Nanobody designs against a GIY-YIG nuclease family protein from Hyphomicrobiales

The target is a GIY-YIG nuclease family protein from Hyphomicrobiales, and the sequence used may be one domain of it. GIY-YIG nucleases are enzymes that cut DNA. The binder is a nanobody (VHH) of 116 residues. Both chains are numbered sequentially along the sequences shown, so the nanobody positions do not follow an antibody numbering scheme.

Target sequence: MFLDHDQFKPAAEMRLGRDKSSIRVTVTDPKVCELCEAVYVWITADGKPVRIGTCGASAGKRLLSYPGYINRSLAGHGGATPKWEALKWLGLLTAHGMLTAVVHQPEPALTAAGLIRPCLDIERRLIRQHRPLLNRSRQ

Starting nanobody: QVQLQESGGGLVQPGGSLRLSCAASGDISRIAFMGWYRQSPGKQRELVATIFRNGKTDHVYSVKGRFTISRENAKNAWYLQMNSLKPEDTGVYYCHALLRTADESWGQGTQVTVSS

Here is the predicted structure of the unmutated complex.
Amino acid sequence: MFLDHDQFKPAAEMRLGRDKSSIRVTVTDPKVCELCEAVYVWITADGKPVRIGTCGASAGKRLLSYPGYINRSLAGHGGATPKWEALKWLGLLTAHGMLTAVVHQPEPALTAAGLIRPCLDIERRLIRQHRPLLNRSRQ
Amino acid sequence: QVQLQESGGGLVQPGGSLRLSCAASGDISRIAFMGWYRQSPGKQRELVATIFRNGKTDHVYSVKGRFTISRENAKNAWYLQMNSLKPEDTGVYYCHALLRTADESWGQGTQVTVSS
């Protein structure tokens, strides 16, 4: 068991584009995509985390941003996603057919800075625990 | 588990050619794609070329037209044909596999030196 399935809800899917040289993301649960201040994880069909991140205003907005950065990089343009990472996204999708985004919105905790959902702490701990392929800072 | 072993590195003059080989063993059916990376002294490892299971290839701009990645399925081997070599191509070349499990495997590296 890689993730606690009771805590994470499916929100979106990533698949190859029709040209098999690009990727696309579709929403599978609009209510989960409306969640703010949440942790998201891209997983394989058998539940292995391959990318962990956080969202602020909208999980859907964050998840739907992935095709833009990846496809720009696959097309040879510059940007936040390096070519070696974009190729790993493409390679996983070629092998699996799809990846699923699952989302967890943590309960707020009272801190010295007020009520805070501890998304960054959760993200950091999950990245340390799982060492996802696509969270590594080097090729 | 997949194990990778590179060979074919060496010393060559500018303008020359080398062919690197990568032999794979173990659970080879799990390989989603293969790639070649290189690392110059004091620099980060960088991608050179990738070949996907369906045969599609991709080369970084700096080597496009000079390097060609290929595979020989019967031998479970991958190759990097390097032509028109330049001094900036000097480095340790690593074979890389991305597995369907989202795990990676790396070879030990083979030295390529391009010098007069």

The site is mostly helical. Target residues K83 to H96 supply a greasy strip (L87, L90, G91, L92) with lysines K83 and K88 beside it. Loop residues K48, L133, R136 and Q139 border it, and S21 lies at another edge. In the starting model, nanobody CDR1 residue F33 and CDR2 residue F52 covered the strip, while CDR2 residue D58 paired with target K83. In CDR3, L98 sat among K88, L92 and L133, D103 paired with K48, and E104 paired with K88 and R136. Framework residues Y37, R45, L47 and W106 reached Q139.

Structures and effects alike are computed: each verdict below reflects how well a prediction model judged the two chains to fit together, and nothing was measured. Each design changed the current lead, and its substitutions were carried forward only if the prediction improved.

1. Design 1 combined D58N in CDR2 with L98T and T101I in CDR3. Together they were computed to be strongly unfavorable, and the lead stayed as it was. D58 had formed a salt bridge with target K83 and touched L87, L98 had filled a greasy spot between K88, L92 and L133, and the backbone of T101 had hydrogen-bonded to K48. The model no longer placed the nanobody reliably. A likely factor is that asparagine has no charge to offer K83, but the three changes cannot be separated.

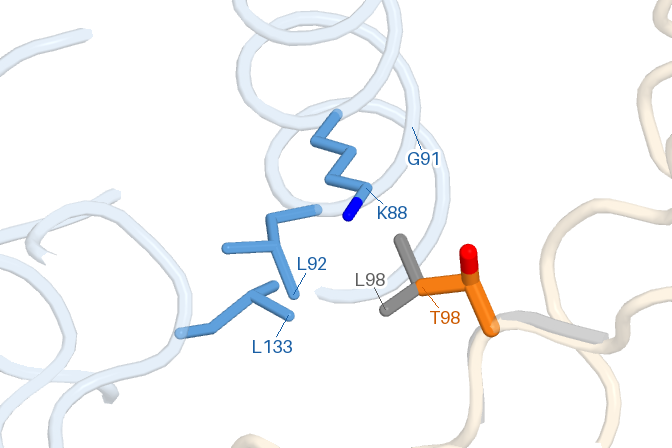
Close-up of L98T laid onto the earlier design's pose, with the old side chain gray, the new one orange and target residues K88, G91, L92 and L133 blue. These views use one predicted model apiece and draw its polar contacts as dashes; the discussion ignores those that don't recur across predictions.

2. Design 2 paired two CDR3 substitutions, L99D and D103W. The modelled interaction got much weaker, so neither was kept. L99 had made only slight contact with target L92, whereas D103 had held a salt bridge with K48. No dependable binding arrangement was predicted for the variant. Tryptophan cannot replace the negative charge facing K48, which may explain part of the loss, though L99D could have contributed too.

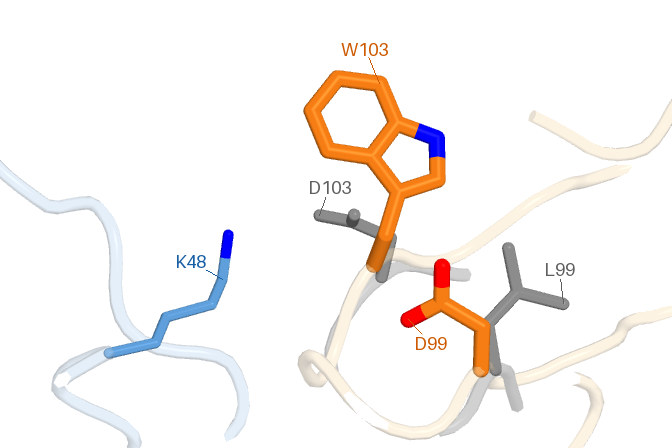
Close-up of D103W and L99D, with target residue K48.

3. Design 3 brought in K56F in CDR2 and D103E in CDR3. The pair was computed to be favorable, and both became part of the current lead. K56 had hydrogen-bonded to target S21; F56 instead brushed against L90. E103 kept the salt bridge with K48, as expected from an acid of the same charge. Elsewhere, R100 lost its contact with A95. The contacts do not show which substitution brought the gain.

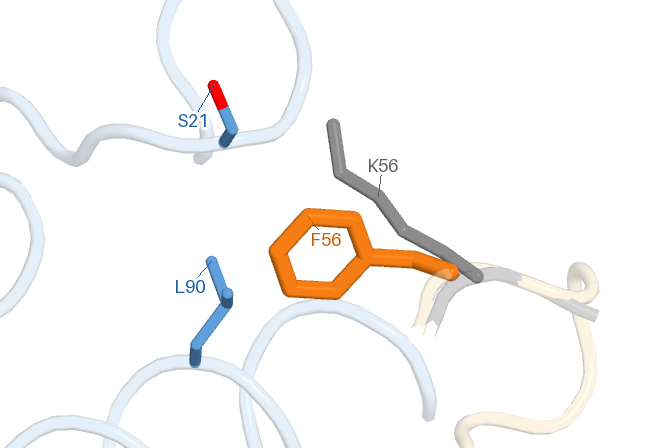
Close-up of K56F, with target residues S21 and L90.

4. Design 4 carried R30S in CDR1 and R100A in CDR3. With both in place the modelled interaction got stronger, and the current lead took them on. R30 had no steady contact with the target, and neither did S30. The R100 side chain had hydrogen-bonded to the backbone of A95, a bond that alanine cannot make, but the backbone bond from position 100 to H96 remained. L47 gained contact with K83, and L98 with G91. Removing two positive charges near a lysine-rich site may have helped; the share of each is unknown.

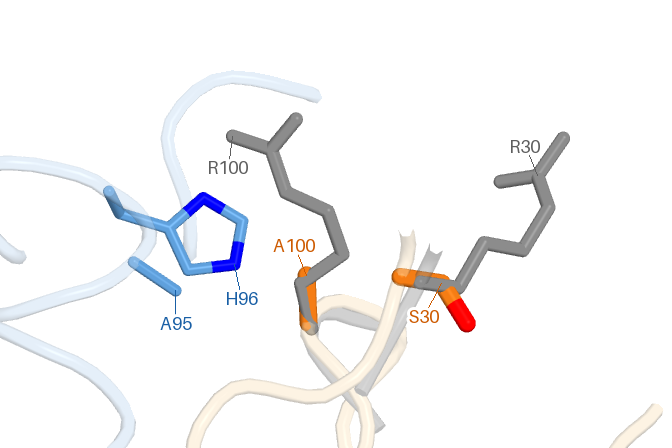
Close-up of R100A and R30S, with target residues A95 and H96.

5. In design 5, two CDR2 positions changed: T50L and R53H. The combination was computed to be strongly unfavorable and was dropped. Both original residues sat at the margin of the contact, T50 lightly touching target L87 and R53 lightly touching T94. Even so, the variant gave no trustworthy docked model. Leucine is bulkier than threonine and may have been hard to fit beside the helix, but the histidine cannot be ruled out as a cause.

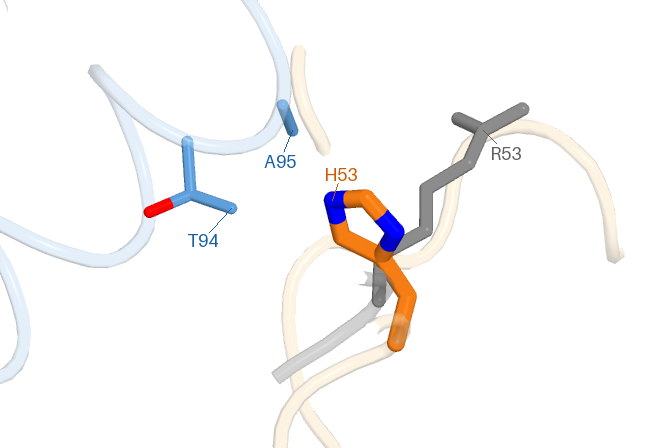
Close-up of R53H, with target residues T94 and A95.

6. Design 6 joined F52L in CDR2 to L99P in CDR3. Its modelled interaction was much weaker than the lead's, and the lead did not change. F52 had lain across L87, L90 and G91, the middle of the greasy strip, while L99 had made a minor contact with L92. The predicted pose was lost. Leucine is greasy but smaller than phenylalanine and lacks its flat ring, so it may cover the strip less well. The proline is an equally possible culprit.

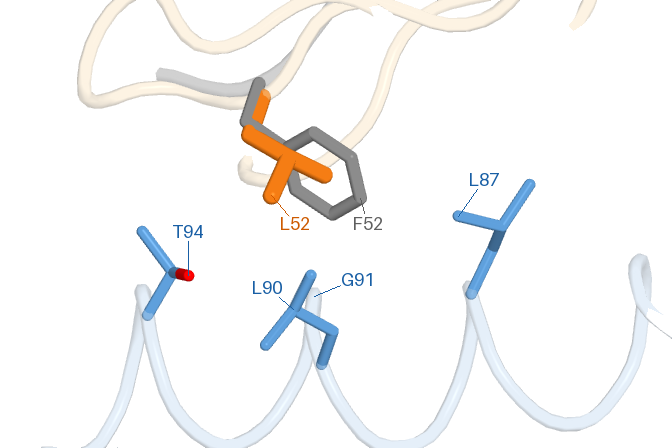
Close-up of F52L laid onto the earlier design's pose, with target residues L87, L90, G91 and T94.

7. Design 7 tested F52I in CDR2 alongside E104W in CDR3. This, too, was computed to be strongly unfavorable, leaving the lead in place. F52 had the same contacts with L87, L90 and G91 as before. E104 had formed salt bridges with target K88 and R136 while resting against L133. No reliable arrangement was predicted once both had changed. Losing the negative charge between two positive residues is a plausible reason, but this design alone cannot separate it from the loss of the phenylalanine.

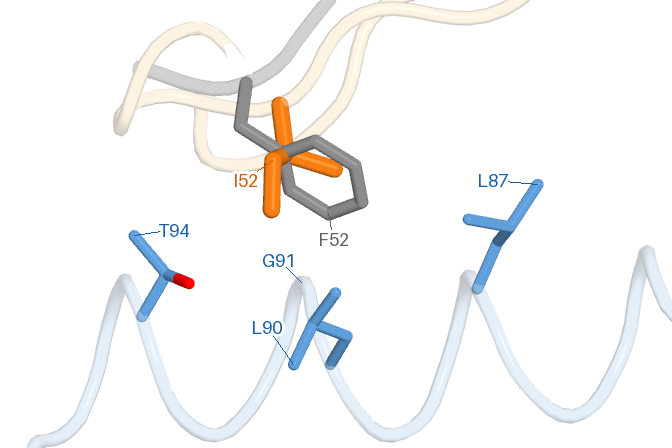
Close-up of F52I, with target residues L87, L90, G91 and T94.

8. Design 8 made a single CDR2 substitution, N54D. The modelled interaction was essentially unchanged, and N54 was retained. N54 had rested against target T94, and D54 made no steady contact; L47 also lost its touch on L87. Since the prediction hardly moved, these contacts seem to count for little. The two side chains are close in size, which may be why the swap was tolerated.

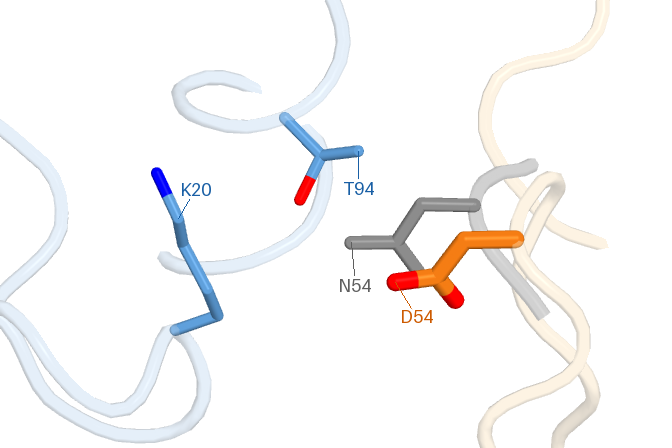
Close-up of N54D, with target residues K20 and T94.

9. Design 9 changed one CDR1 residue, A32F. On its own this was computed to be strongly unfavorable, and A32 stayed. The alanine had only grazed target G91 and A95, two small residues on the helical face. With phenylalanine there, the model could not settle on a dependable pose. The simplest inference is size: a large ring probably does not fit where the two chains already run close together.

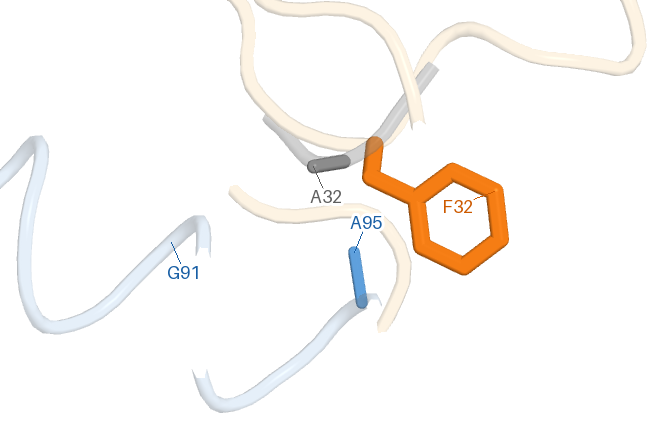
Close-up of A32F, with target residues G91 and A95.

10. Design 10 altered the neighboring CDR1 position, F33L. The modelled interaction got stronger, and L33 joined the current lead. F33 had touched L87, K88 and G91, while L33 kept only G91. L47 lost its contact with K83, and L98 its contact with G91. The contact count therefore fell as the prediction rose, and the contacts do not explain the gain. Because this was the only change, the effect does belong to F33L.

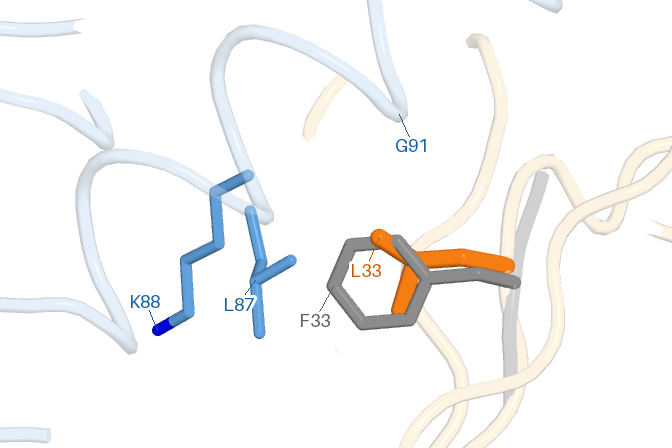
Close-up of F33L, with target residues L87, K88 and G91.

11. Design 11 put L33I in CDR1 together with R53S in CDR2. The two were computed to be strongly unfavorable, and both were discarded. I33 touched L87, K88 and G91 only lightly, where L33 had rested firmly on G91. R53 had sat against A95, and S53 merely grazed T94. F56 also let go of S21 and L90, and L47 of L87. The looser contact around CDR2 fits the weaker prediction, without showing which substitution caused it.

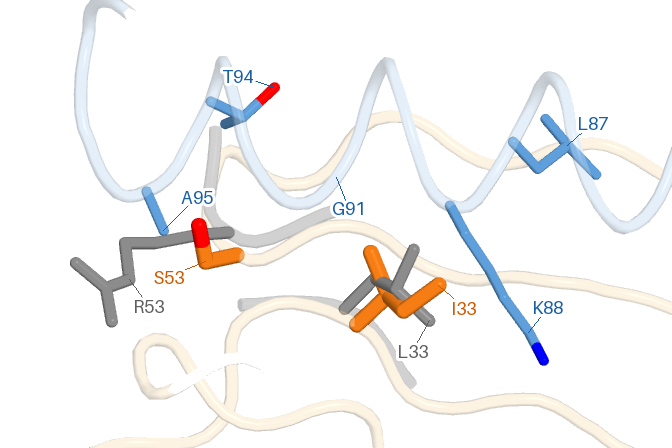
Close-up of L33I and R53S, with target residues L87, K88, G91, T94 and A95.

12. Design 12 replaced one CDR3 residue, L98Y. The modelled interaction got much weaker, so L98 remained. This leucine had been enclosed by target K88, L92 and L133, and with tyrosine the predicted pose was no longer dependable. Tyrosine is larger and carries a polar hydroxyl, either of which could suit a greasy spot poorly. As a lone change, it shows that the model is sensitive to this position.

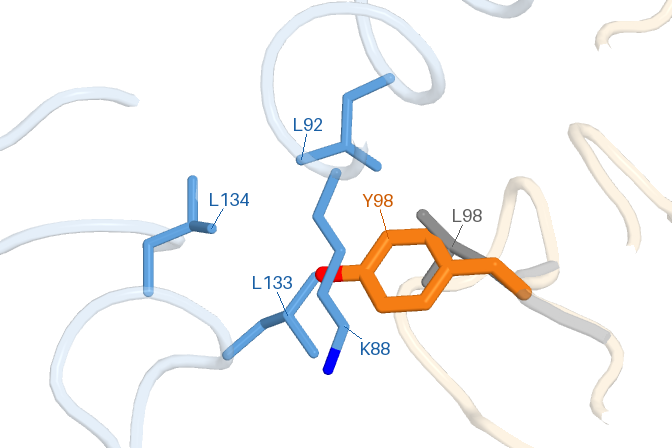
Close-up of L98Y laid onto the earlier design's pose, with target residues K88, L92, L133 and L134.

13. Design 13 made the CDR1 substitution I28V. No real difference was computed, and I28 was kept. Neither side chain had a steady contact with the target. Isoleucine and valine are also very similar, both greasy and branched, so a flat result is what one would expect here.

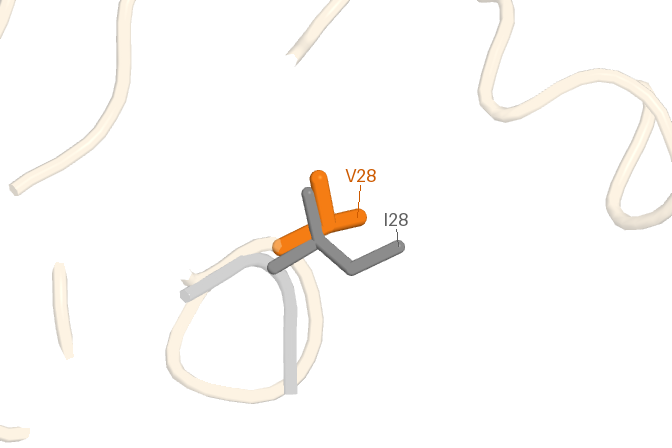
Close-up of I28V, with no target residue close enough to be drawn.

14. Design 14 combined M34I in CDR1 with R53S and F56L in CDR2. As a set they were computed to be favorable, and all three entered the current lead. Position 34 had no steady target contact before or after. R53 gave up A95 for a faint touch on T94, and L56 kept S21 but not L90. Contacts were lost overall, so they do not account for the gain. R53S had also appeared in design 11, so its effect may depend on what accompanies it.

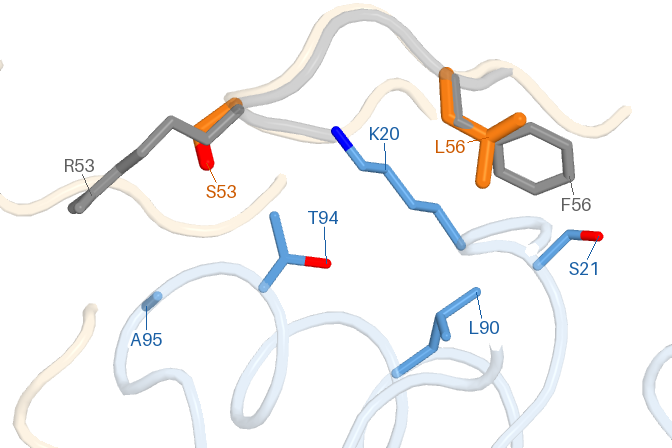
Close-up of F56L and R53S, with target residues K20, S21, L90, T94 and A95.

15. Design 15 changed three contact residues: D58V in CDR2, and L98I and E104D in CDR3. Together they were computed to be strongly unfavorable, and none was adopted. V58 still touched L87 but lost the salt bridge with K83. I98 kept K88 and L133 but not L92. D104 kept R136 and L133 but lost K88, perhaps because aspartate is shorter than glutamate. L56 also lost S21. The nanobody stayed docked, yet with weaker charge pairing; the individual shares are unknown.

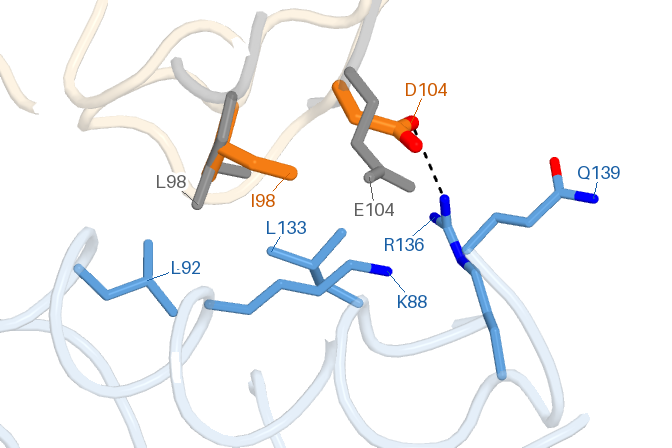
Close-up of L98I and E104D, with target residues K88, L92, L133, R136 and Q139.

16. Design 16 tried E104W in CDR3 by itself. The modelled interaction got much weaker, and E104 was retained. W104 still lay against target L133 and R136, but both salt bridges, to K88 and R136, were gone. Surface contact alone evidently did not make up for them in the model, which suggests that the negative charge matters here.

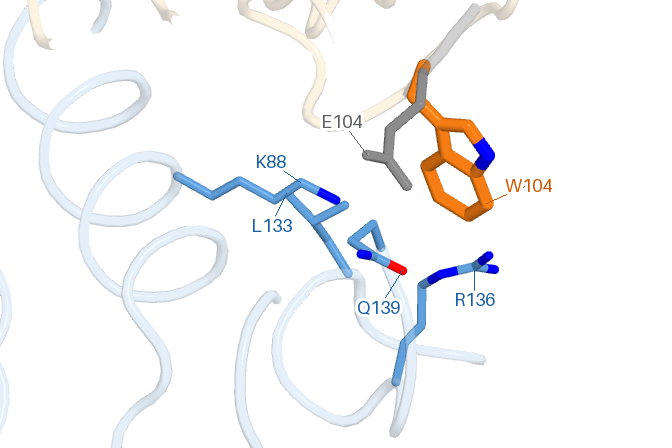
Close-up of E104W, with target residues K88, L133, R136 and Q139.

The best design overall was therefore design 14, which carries R30S, F33L, M34I, R53S, K56L, R100A and D103E relative to the start. Its modelled interaction is far stronger than that of the starting nanobody.

Final nanobody: QVQLQESGGGLVQPGGSLRLSCAASGDISSIALIGWYRQSPGKQRELVATIFSNGLTDHVYSVKGRFTISRENAKNAWYLQMNSLKPEDTGVYYCHALLATAEESWGQGTQVTVSS

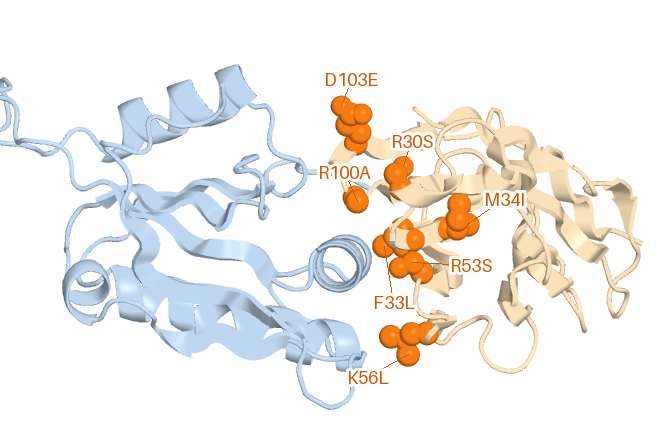
The whole final complex, with the target pale blue, the nanobody pale orange and the side chains that differ from the start shown as orange spheres.

What this target wants from a binder, as far as the predictions go, is acidic side chains around a greasy center. The clearest charged position is 104, where glutamate meets K88 and R136: tryptophan failed there alone, and the shorter aspartate failed in company. An acid at 103 suits K48, with glutamate accepted as part of a favorable pair. Aspartate at 58 faces K83, and both uncharged replacements fell in combinations, so the case for it is good but not isolated.

In the center, the predictions favor leucine at 98, beside L92 and L133. Tyrosine failed there alone; threonine and isoleucine failed alongside other changes. Phenylalanine at 52 is worth keeping over L87, L90 and G91, although leucine and isoleucine were tested only in combinations. At 33, leucine beat phenylalanine directly, while isoleucine did poorly in a pair. Position 32 should stay small.

Other positions look more forgiving. Changes at 28 and 54 made no real difference, and position 100 can lose its arginine while its backbone still bonds to H96. Serine at 53 and leucine at 56 are acceptable in the final setting, but their separate effects are unknown. The things to avoid are bulk at 32, a polar or larger side chain at 98, and the loss of negative charge opposite the target's lysines and R136.